# Editing a minibinder against a MarR family regulator

The target was a MarR family transcriptional regulator from Pseudomonadota: MEDVVAHCLLTRTRTISRVITSIYDSELRPHGLTSSQFSLLVRIARMKGASRADLARASHQERSTSTRNLQVVLNEGWAEEVTPDSGRSRPILISPAGRALLHAAGPAWRAAQAKARRLLGEEGAASLVSVADSLPPE

The starting design was a 72-residue minibinder: QLVVSEEDRARLRAYIRRFFEARRERRRARGEPPPDPYIERLVMEALGLNDPEILESFQRRMIRAAVERERQ

Modelled complex:
């Protein structure tokens, strides 16, 4: 039992996630968003009219976390929910201020990426990306 | 692709300044200290880089708002 806990993949995955998230959050803090909220804003910009449900599916986050992050982004005005054409789902679009924020945050994102790569080492970072890209969708 | 004019650039700049003014007003209404102007400075500098994606996003938003008003 003790050996299983000591080599637990779940614990190690959570540790890596927590440490890397902290690096990105630290670099992005001056821009007023957490790394999760920033990633959500990028996703909104890329999907160009995704609904709340679409964004929740794409995030692979717990429903309460996804809702909270989206509410922050909408309340701050970085994204806008618009009236649908025919009573379908409400599309969510990045605002001009949100797009400008993304452009302004580019250097911070790149700095966080560089710090994360130094921490993991190039082999570690490459392995992490390769494994993550090969995981099946849910 | 939309045609860019200097008037549209001025309207975008005014929109962004009003956005940050509203943000300051919301904080004041909650009794919070005014936000550090750093974020506003960074965003305004990004507009100065002549990024067509930001301007296009603004132009499309203004068209959408005008169409919605005509429907009512």
């Amino acid at each position: 039992m003790e050996d299983v806990v000591a080599h637990c993949l779940l614990t190690r995955t959570r540790t890596i996630s927590r440490v890397i998230t902290s690096i990105y959050d630290s670099e992005l803090r001056p821009h007023g968003l957490t790394s999760s909220q920033f990633s959500l804003l990028v996703r909104i910009a890329r999907m160009k009219g995704a609904s709340r449900a679409d964004l929740a599916r794409a995030s692979h986050q717990e429903r309460s976390t996804s809702t909270r992050n989206l509410q922050v982004v909408l309340n701050e005005g970085w994204a806008e929910e618009v009236t649908p054409d025919s009573g379908r789902s409400r599309p969510i679009l990045i605002s001009p201020a949100g797009r400008a924020l993304l452009h302004a945050a580019g250097p911070a994102w790149r700095a966080a990426q560089a710090k994360a790569r130094r921490l993991l080492g190039e082999e570690g970072a490459a392995s992490l990306v390769s494994v993550a890209d090969s995981l099946p969708p849910e | 692709q939309l045609v860019v004019s200097e008037e549209d650039r001025a309207r975008l700049r005014a929109y962004i300044r009003r956005f940050f003014e509203a943000r300051r007003e919301r904080r004041r209404a909650r009794g919070e200290p005014p936000p550090d102007p750093y974020i506003e400075r960074l965003v305004m500098e990004a507009l100065g880089l002549n990024d067509p994606e930001i301007l296009e996003s603004f132009q499309r938003r203004m068209i959408r708002a005008a169409v919605e008003r005509e429907r009512q």

The site centred on a target helix bearing Pro96, Ala97, Arg99, Ala100, Leu101, His103 and Ala104. Nearby on the target lay Pro30, His31 and the stretch from Glu76 to Glu80, which includes Trp78. Three binder helices faced this mix of nonpolar surface and charged side chains.

All structures and outcomes here were computed by modelling the complex and assessing its interface, and none was measured. Each variant was built on and compared with the reference, meaning the best design up to that point. Edited residues always belong to the binder.

## Variant 1: Glu53→Thr + Ser57→Phe

In helix 3, Glu53 formed a salt bridge with target Arg99, while Ser57 grazed target Ile94, Ser95, Pro96 and Arg99. Predicted affinity decreased, and the binder could not be placed with confidence. A phenyl ring may have been too large for the serine's space, though either edit could have been responsible.

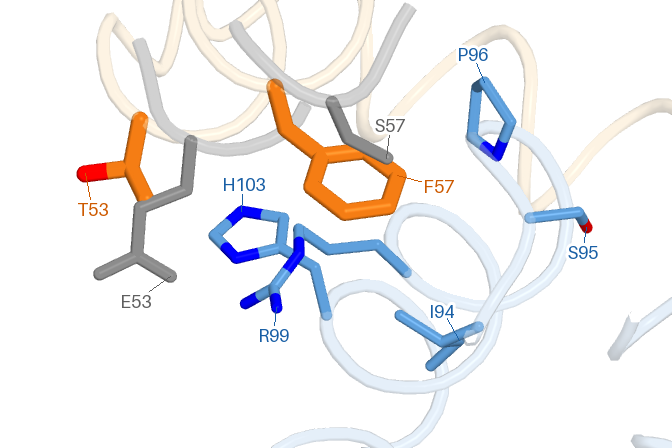
Ser57→Phe and Glu53→Thr near target Pro96 and Arg99, with old side chains gray, new ones orange and target residues blue. These views use one predicted model apiece and draw its polar contacts as dashes; the description keeps to bonds found in a majority of the models.

## Variant 2: Ile16→Gln

Ile16, in helix 1, rested against target Pro96 and Ala97. Predicted affinity fell sharply, and no reliable binding arrangement emerged. Those target side chains offer an amide no hydrogen-bond partner, so glutamine probably gave up hydrophobic contact for nothing in return.

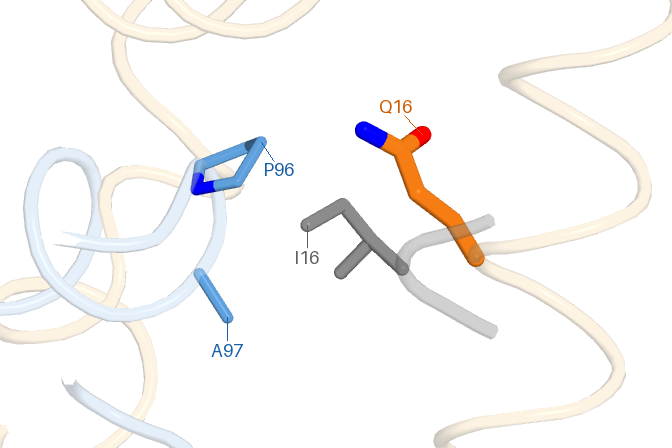
Ile16→Gln, laid onto the earlier design's pose, beside target Pro96 and Ala97.

## Variant 3: Phe19→Leu + Asp51→Glu + Glu53→Lys

Phe19, in helix 1, lay across target Glu76, Gly77, Trp78 and Ala97. The loop residue Asp51 hydrogen-bonded to target His103, and Glu53 paired with target Arg99. This combination decreased predicted affinity and left the pose uncertain. Losing the aromatic ring and putting a positive charge near an arginine were both plausible causes.

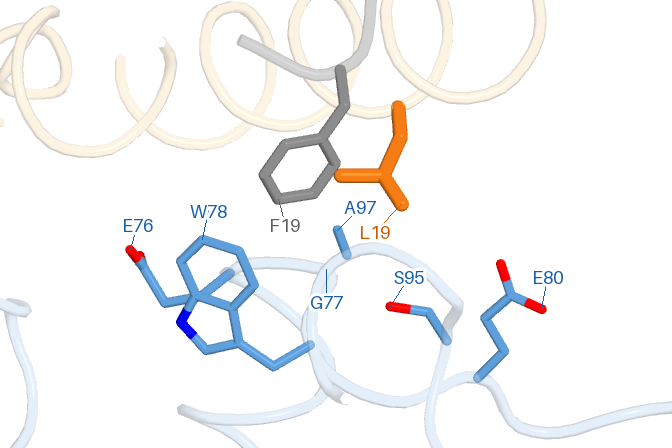
Phe19→Leu near target Glu76, Gly77, Trp78 and Ala97.

## Variant 4: Ile16→Lys

This edit put a charged side chain where Ile16 covered target Pro96 and Ala97. A large decrease in predicted affinity followed, with no dependable model of the complex. As with glutamine, a polar tip likely suited this nonpolar patch poorly, since shedding its water is costly.

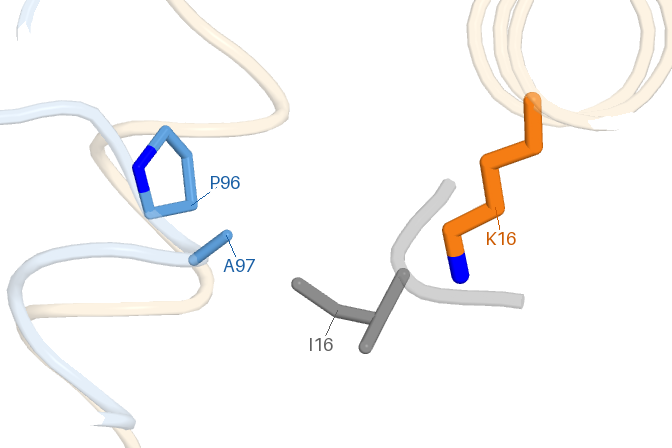
Ile16→Lys, laid onto the earlier design's pose, beside target Pro96 and Ala97.

## Variant 5: Ile54→Phe

Ile54, in helix 3, nestled against target Arg99, Ala100 and His103. Predicted affinity dropped steeply, and the binder's placement became unreliable. Both side chains are hydrophobic, so shape was the likely problem: a rigid ring may not fit where the compact isoleucine did.

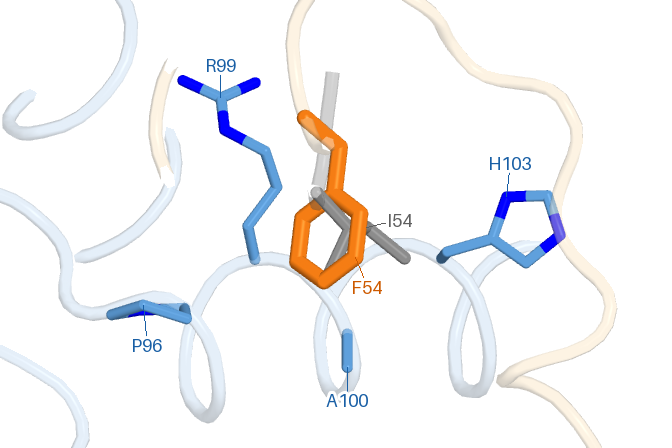
Ile54→Phe near target Arg99, Ala100 and His103.

## Variant 6: Leu47→Ala

Leu47, in helix 2, only brushed target Ala100. Predicted affinity increased, and this variant became the reference. Ala47 made equally little contact, but binder Ala46 now packed against target Ala100, and binder Arg23 against target Trp78. Trimming the leucine may have let neighbouring parts of the binder settle closer.

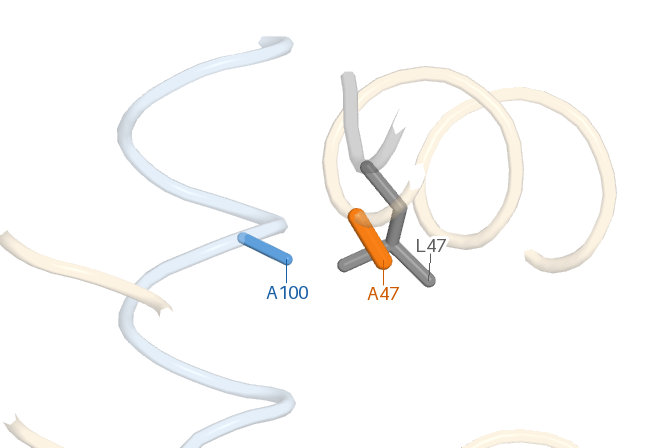
Leu47→Ala beside target Ala100.

## Variant 7: Tyr38→Glu + Leu42→Lys + Asp51→Glu

In helix 2, Tyr38 skimmed target Pro30 and Leu42 leaned on target His31. Asp51 held its hydrogen bond to target His103. Predicted affinity was essentially unchanged, so the reference stayed. Glu38 had no consistent partner, while Lys42 and Glu51 preserved their predecessors' contacts. Lysine's hydrocarbon stem could apparently stand in for leucine, and glutamate for aspartate.

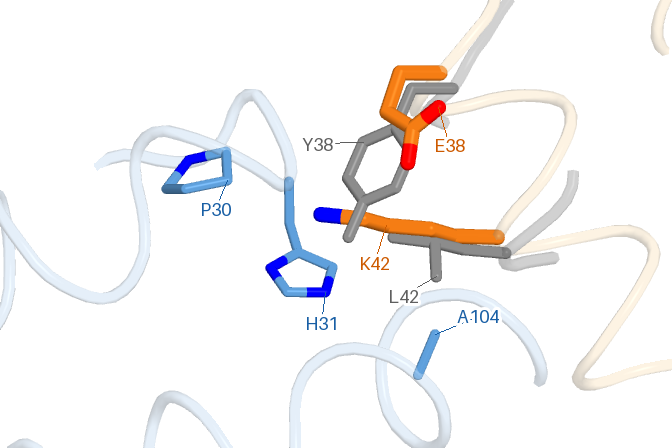
Leu42→Lys and Tyr38→Glu near target Pro30, His31 and Ala104.

## Variant 8: Ile16→Leu

In the current reference, Ile16 packed against target Ala97. Predicted affinity held about level, and the edit was not kept. Leu16 made the same contact, and binder Ala46 gained one with target Ala104. Set beside glutamine and lysine, this suggested that hydrophobic character mattered more here than exact branching.

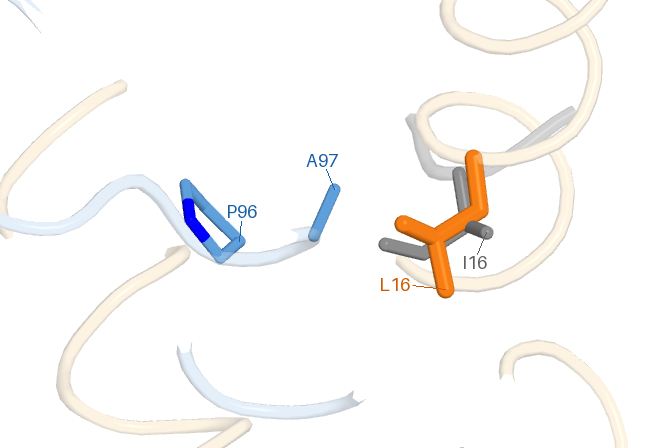
Ile16→Leu beside target Pro96 and Ala97.

## Variant 9: Tyr15→Pro + Phe19→Tyr

In helix 1, Tyr15 lay against target Pro96, and Phe19 against target Gly77, Trp78 and Ala97. Predicted affinity decreased greatly, and no trustworthy pose was found. Proline removed a ring and tends to disrupt helices, while the new hydroxyl at position 19 may have lacked room. Their effects could not be separated.

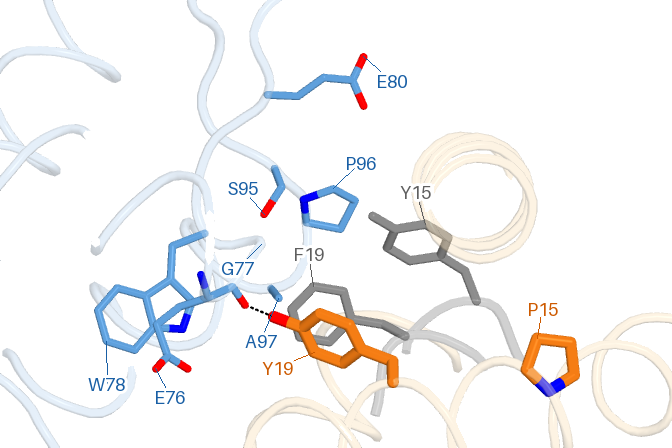
Phe19→Tyr and Tyr15→Pro near target Gly77, Trp78, Pro96 and Ala97.

## Variant 10: Ile39→Arg + Phe58→Met

Ile39, in helix 2, touched target His31, and Phe58, in helix 3, touched target Pro96. Together the edits lowered predicted affinity.

Arg39 hydrogen-bonded to the backbone of target His31 and packed against that residue and Gly32. Met58 still met target Pro96, and binder Tyr15, Val43 and Ala46 gained contacts. However, binder Arg23 left target Trp78, and binder Arg27 lost a salt bridge to target Glu76. These losses, or a poorer fit of either new side chain, may have outweighed the gains.

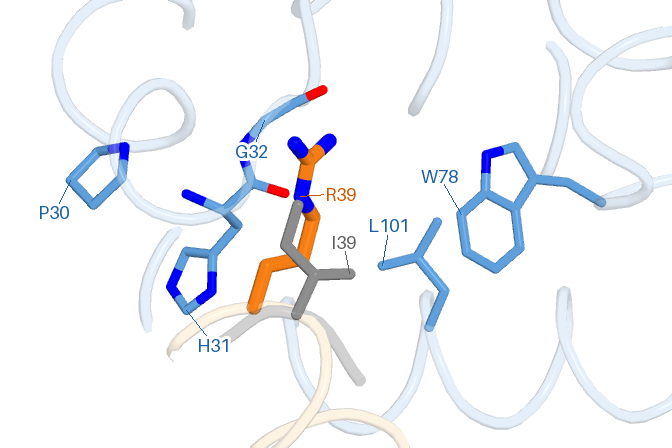
Ile39→Arg near target His31, Gly32 and Trp78.

## Variant 11: Glu53→Asp

Glu53 both packed against target Arg99 and formed a salt bridge with it. Shortening it made no real difference to predicted affinity, and the reference stood. Asp53 kept the packing but lost the bridge, and binder Arg26 lost a hydrogen bond to the backbone of target Glu76. Neither interaction seemed essential, perhaps because water competes well for such polar groups.

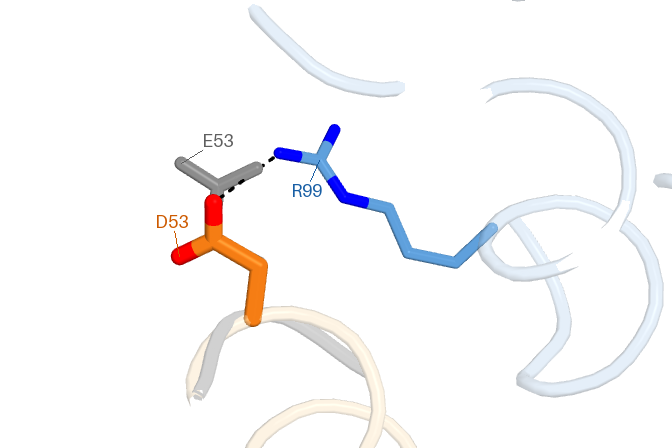
Glu53→Asp beside target Arg99.

## Variant 12: Tyr15→Val

The side chain of Tyr15 packed against target Pro96. With valine, predicted affinity plunged and the complex could not be modelled confidently. Aromatic rings stack well on proline, whereas valine is short and less comfortable in a helix. Either drawback could also have applied to the earlier Tyr15→Pro edit.

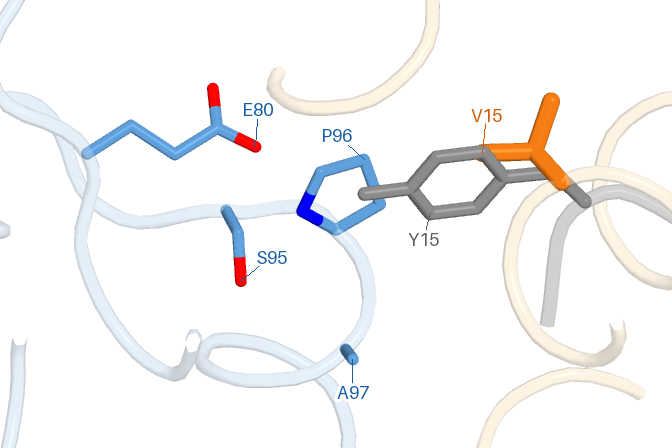
Tyr15→Val near target Ser95, Pro96 and Ala97.

## Variant 13: Ile16→Thr + Tyr38→Arg

Ile16 sat on target Ala97, while Tyr38 made only glancing contact with target Pro30. The result was a decrease in predicted affinity. Neither new side chain kept a stable contact with the target. The smaller, more polar threonine was the likelier cause, since variant 7 had tolerated a charge at position 38, but it was not tested alone.

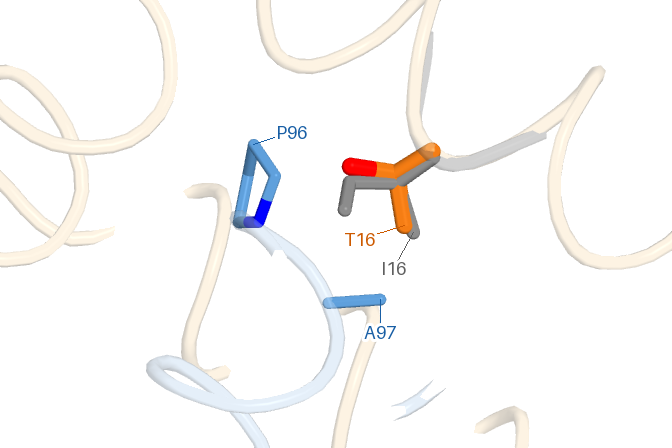
Ile16→Thr beside target Pro96 and Ala97.

## Variant 14: Ile54→Phe

This edit was now made in the reference carrying Ala47, where Ile54 still contacted target Arg99, Ala100 and His103. Predicted affinity again decreased sharply, without a credible pose. Trimming position 47 had apparently not made room for the ring.

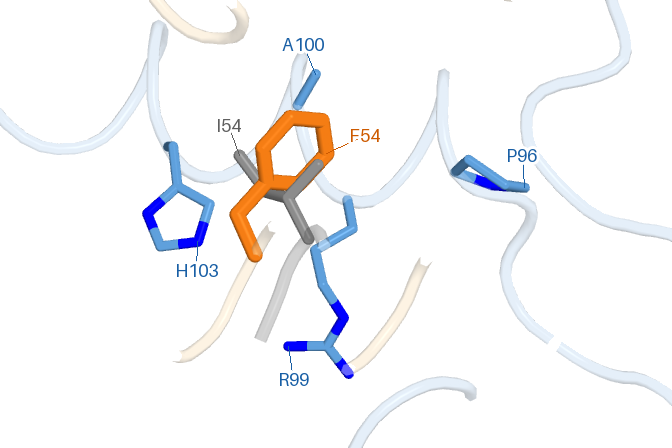
Ile54→Phe near target Pro96, Arg99, Ala100 and His103.

## Variant 15: Arg30→Tyr + Leu42→Ile + Glu53→Phe

Arg30, in helix 1, formed a salt bridge with target Glu76. Leu42 touched target His31, and Glu53 paired with target Arg99. Predicted affinity fell a long way, and the binding arrangement was unresolved. Two ion pairs had been traded for bulky rings. Because Asp53 had managed without its bridge, added bulk or the other edits may have mattered more than losing that pair.

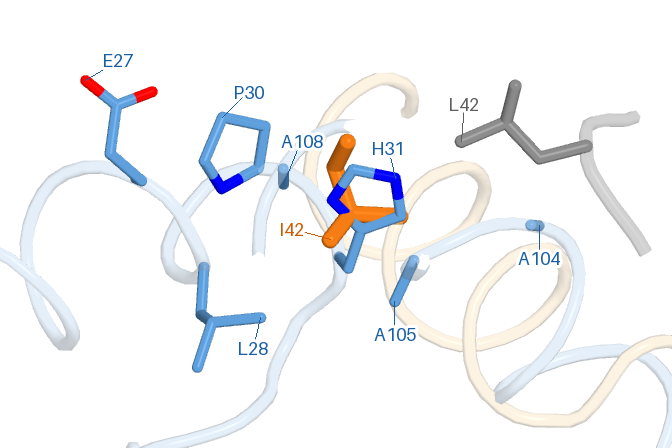
Leu42→Ile, laid onto the earlier design's pose, near target Pro30, His31 and Ala104.

## Variant 16: Leu42→Lys + Ser57→Ala

Leu42 rested on target His31, and Ser57 lightly touched target Ile94, Ser95 and Pro96. Predicted affinity rose, making this the new reference.

Lys42 only grazed target Ala104, while Ala57 kept the serine's light contacts and also brushed target Arg99. Binder Arg23 lost its packing on target Trp78, and binder Arg60 came near the like-charged target Lys48. These contacts did not explain the gain. Alanine may have stabilised helix 3 and suited the close approach, but neither edit was isolated.

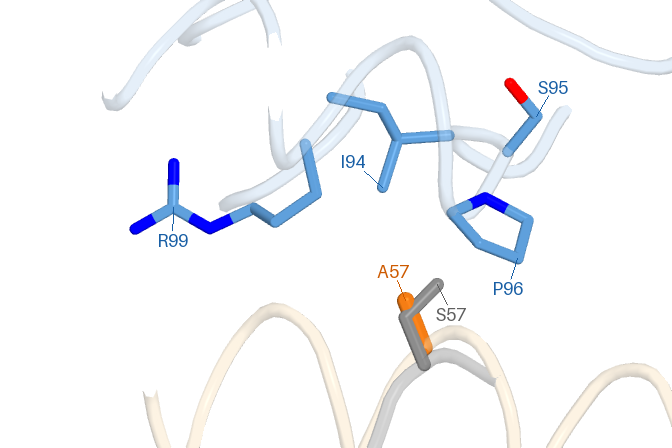
Ser57→Ala near target Ile94, Ser95, Pro96 and Arg99.

## Variant 17: Phe20→Ala + Arg30→Asp + Glu56→Lys

Phe20, in helix 1, packed against target Trp78, and Arg30 just reached target Glu76. Glu56, in helix 3, formed a salt bridge with target Lys48. The decrease in predicted affinity was large, and no convincing pose remained. Any edit could have contributed, since one removed an aromatic contact and the others placed like charges near each other.

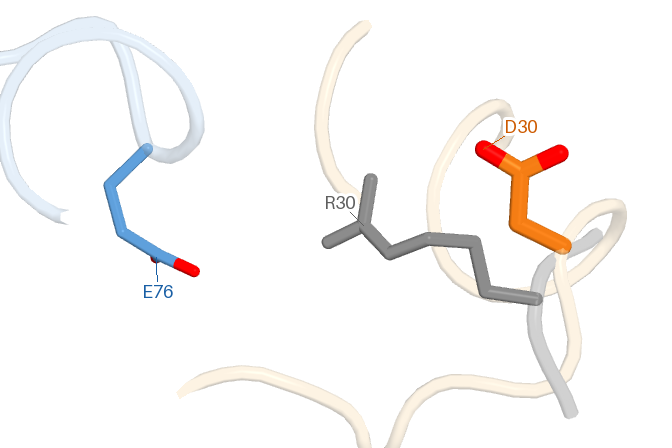
Arg30→Asp, laid onto the earlier design's pose, near target Glu76.

## Variant 18: Ala46→Leu

Ala46, in helix 2, sat against target Ala100 and His103. Enlarging it decreased predicted affinity. Leu46 packed on target His103 and Ala104, and binder Ala57 gained contact with target Pro96. But binder Val43 lost its packing on target Leu101, and binder Asp51 and Ile54 lost theirs on target His103. The leucine probably acted as a wedge between the helices.

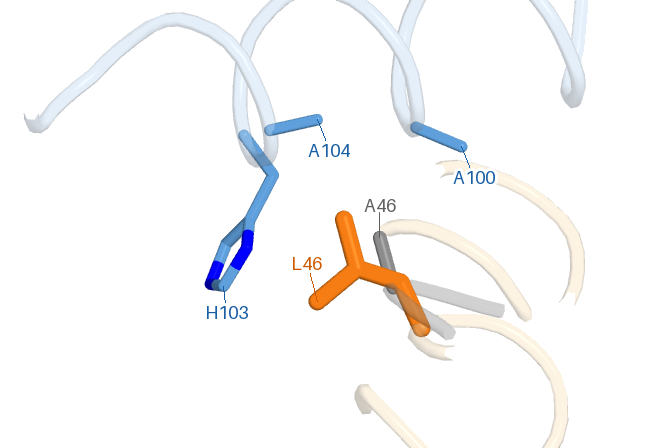
Ala46→Leu near target Ala100, His103 and Ala104.

## Variant 19: Arg26→Thr + Leu49→Asn + Arg60→Asn

Arg26, in helix 1, hydrogen-bonded to the backbone of target Glu76. Leu49, in helix 2, made faint contact with target His103, and Arg60, in helix 3, lay near target Lys48. Predicted affinity increased, and all three edits were kept.

Thr26 and Asn60 had no lasting target contacts, Asn49 still skimmed target His103, and binder Arg23 gained packing against target Glu76. Relief of the repulsion from target Lys48 was a plausible benefit, though the edits were only tested together.

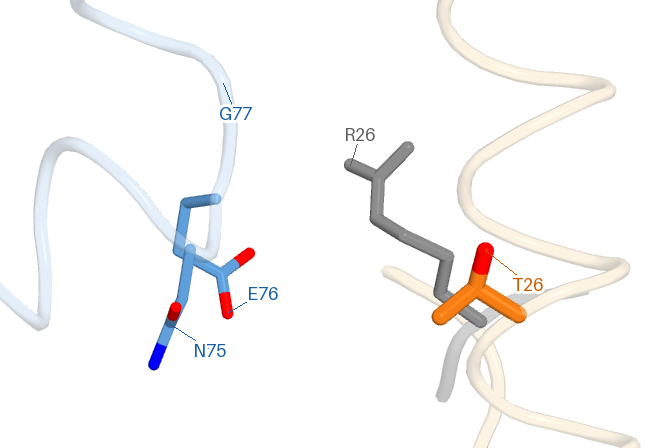
Arg26→Thr near target Asn75, Glu76 and Gly77.

## The final design

Variant 19 was the best overall, with a confidently modelled interface and far higher predicted affinity than the starting design. It carried Arg26→Thr + Leu42→Lys + Leu47→Ala + Leu49→Asn + Ser57→Ala + Arg60→Asn.

Its sequence was: QLVVSEEDRARLRAYIRRFFEARRETRRARGEPPPDPYIERKVMEAAGNNDPEILEAFQNRMIRAAVERERQ

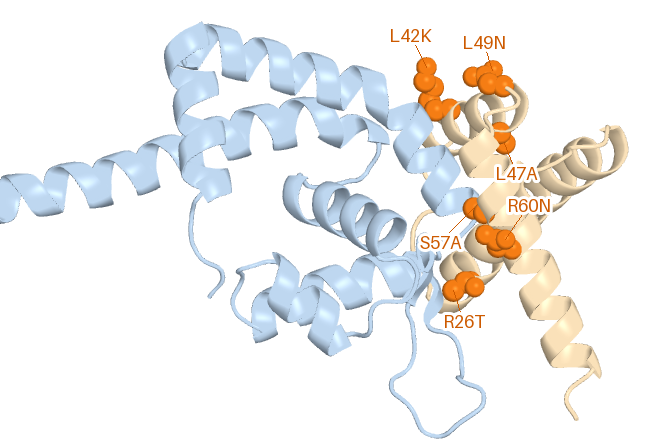
The final complex, with the target pale blue, the binder pale orange and side chains that differ from the start as orange spheres.

## What this target wants from a binder

The predictions favour hydrophobic cover over target Pro96, Ala97 and Trp78. Single edits supported tyrosine at binder position 15 and isoleucine or leucine at 16. Phe19, Phe20 and Phe58 also packed here, although they were only changed alongside other residues.

Along target Arg99 to Ala104, the predictions favour a close fit, with isoleucine at binder position 54 and alanine at 46 and 47. Alanine at 57 has less direct support.

Around this core, the final model paired binder Arg23 and Arg27 with target Glu76, Arg61 and Arg64 with target Glu80, Glu53 with target Arg99, and Asp51 with target His103. Binder positions 38, 42, 51 and 53 tolerated some substitutions, and not every polar contact proved necessary.

The predictions argue against polar residues at binder position 16, loss of the ring at 15, added bulk at 46 or 54 and, more tentatively, positive charge facing target Lys48. The edits carried forward mostly trimmed or retuned side chains at the margins and left the central packing in place.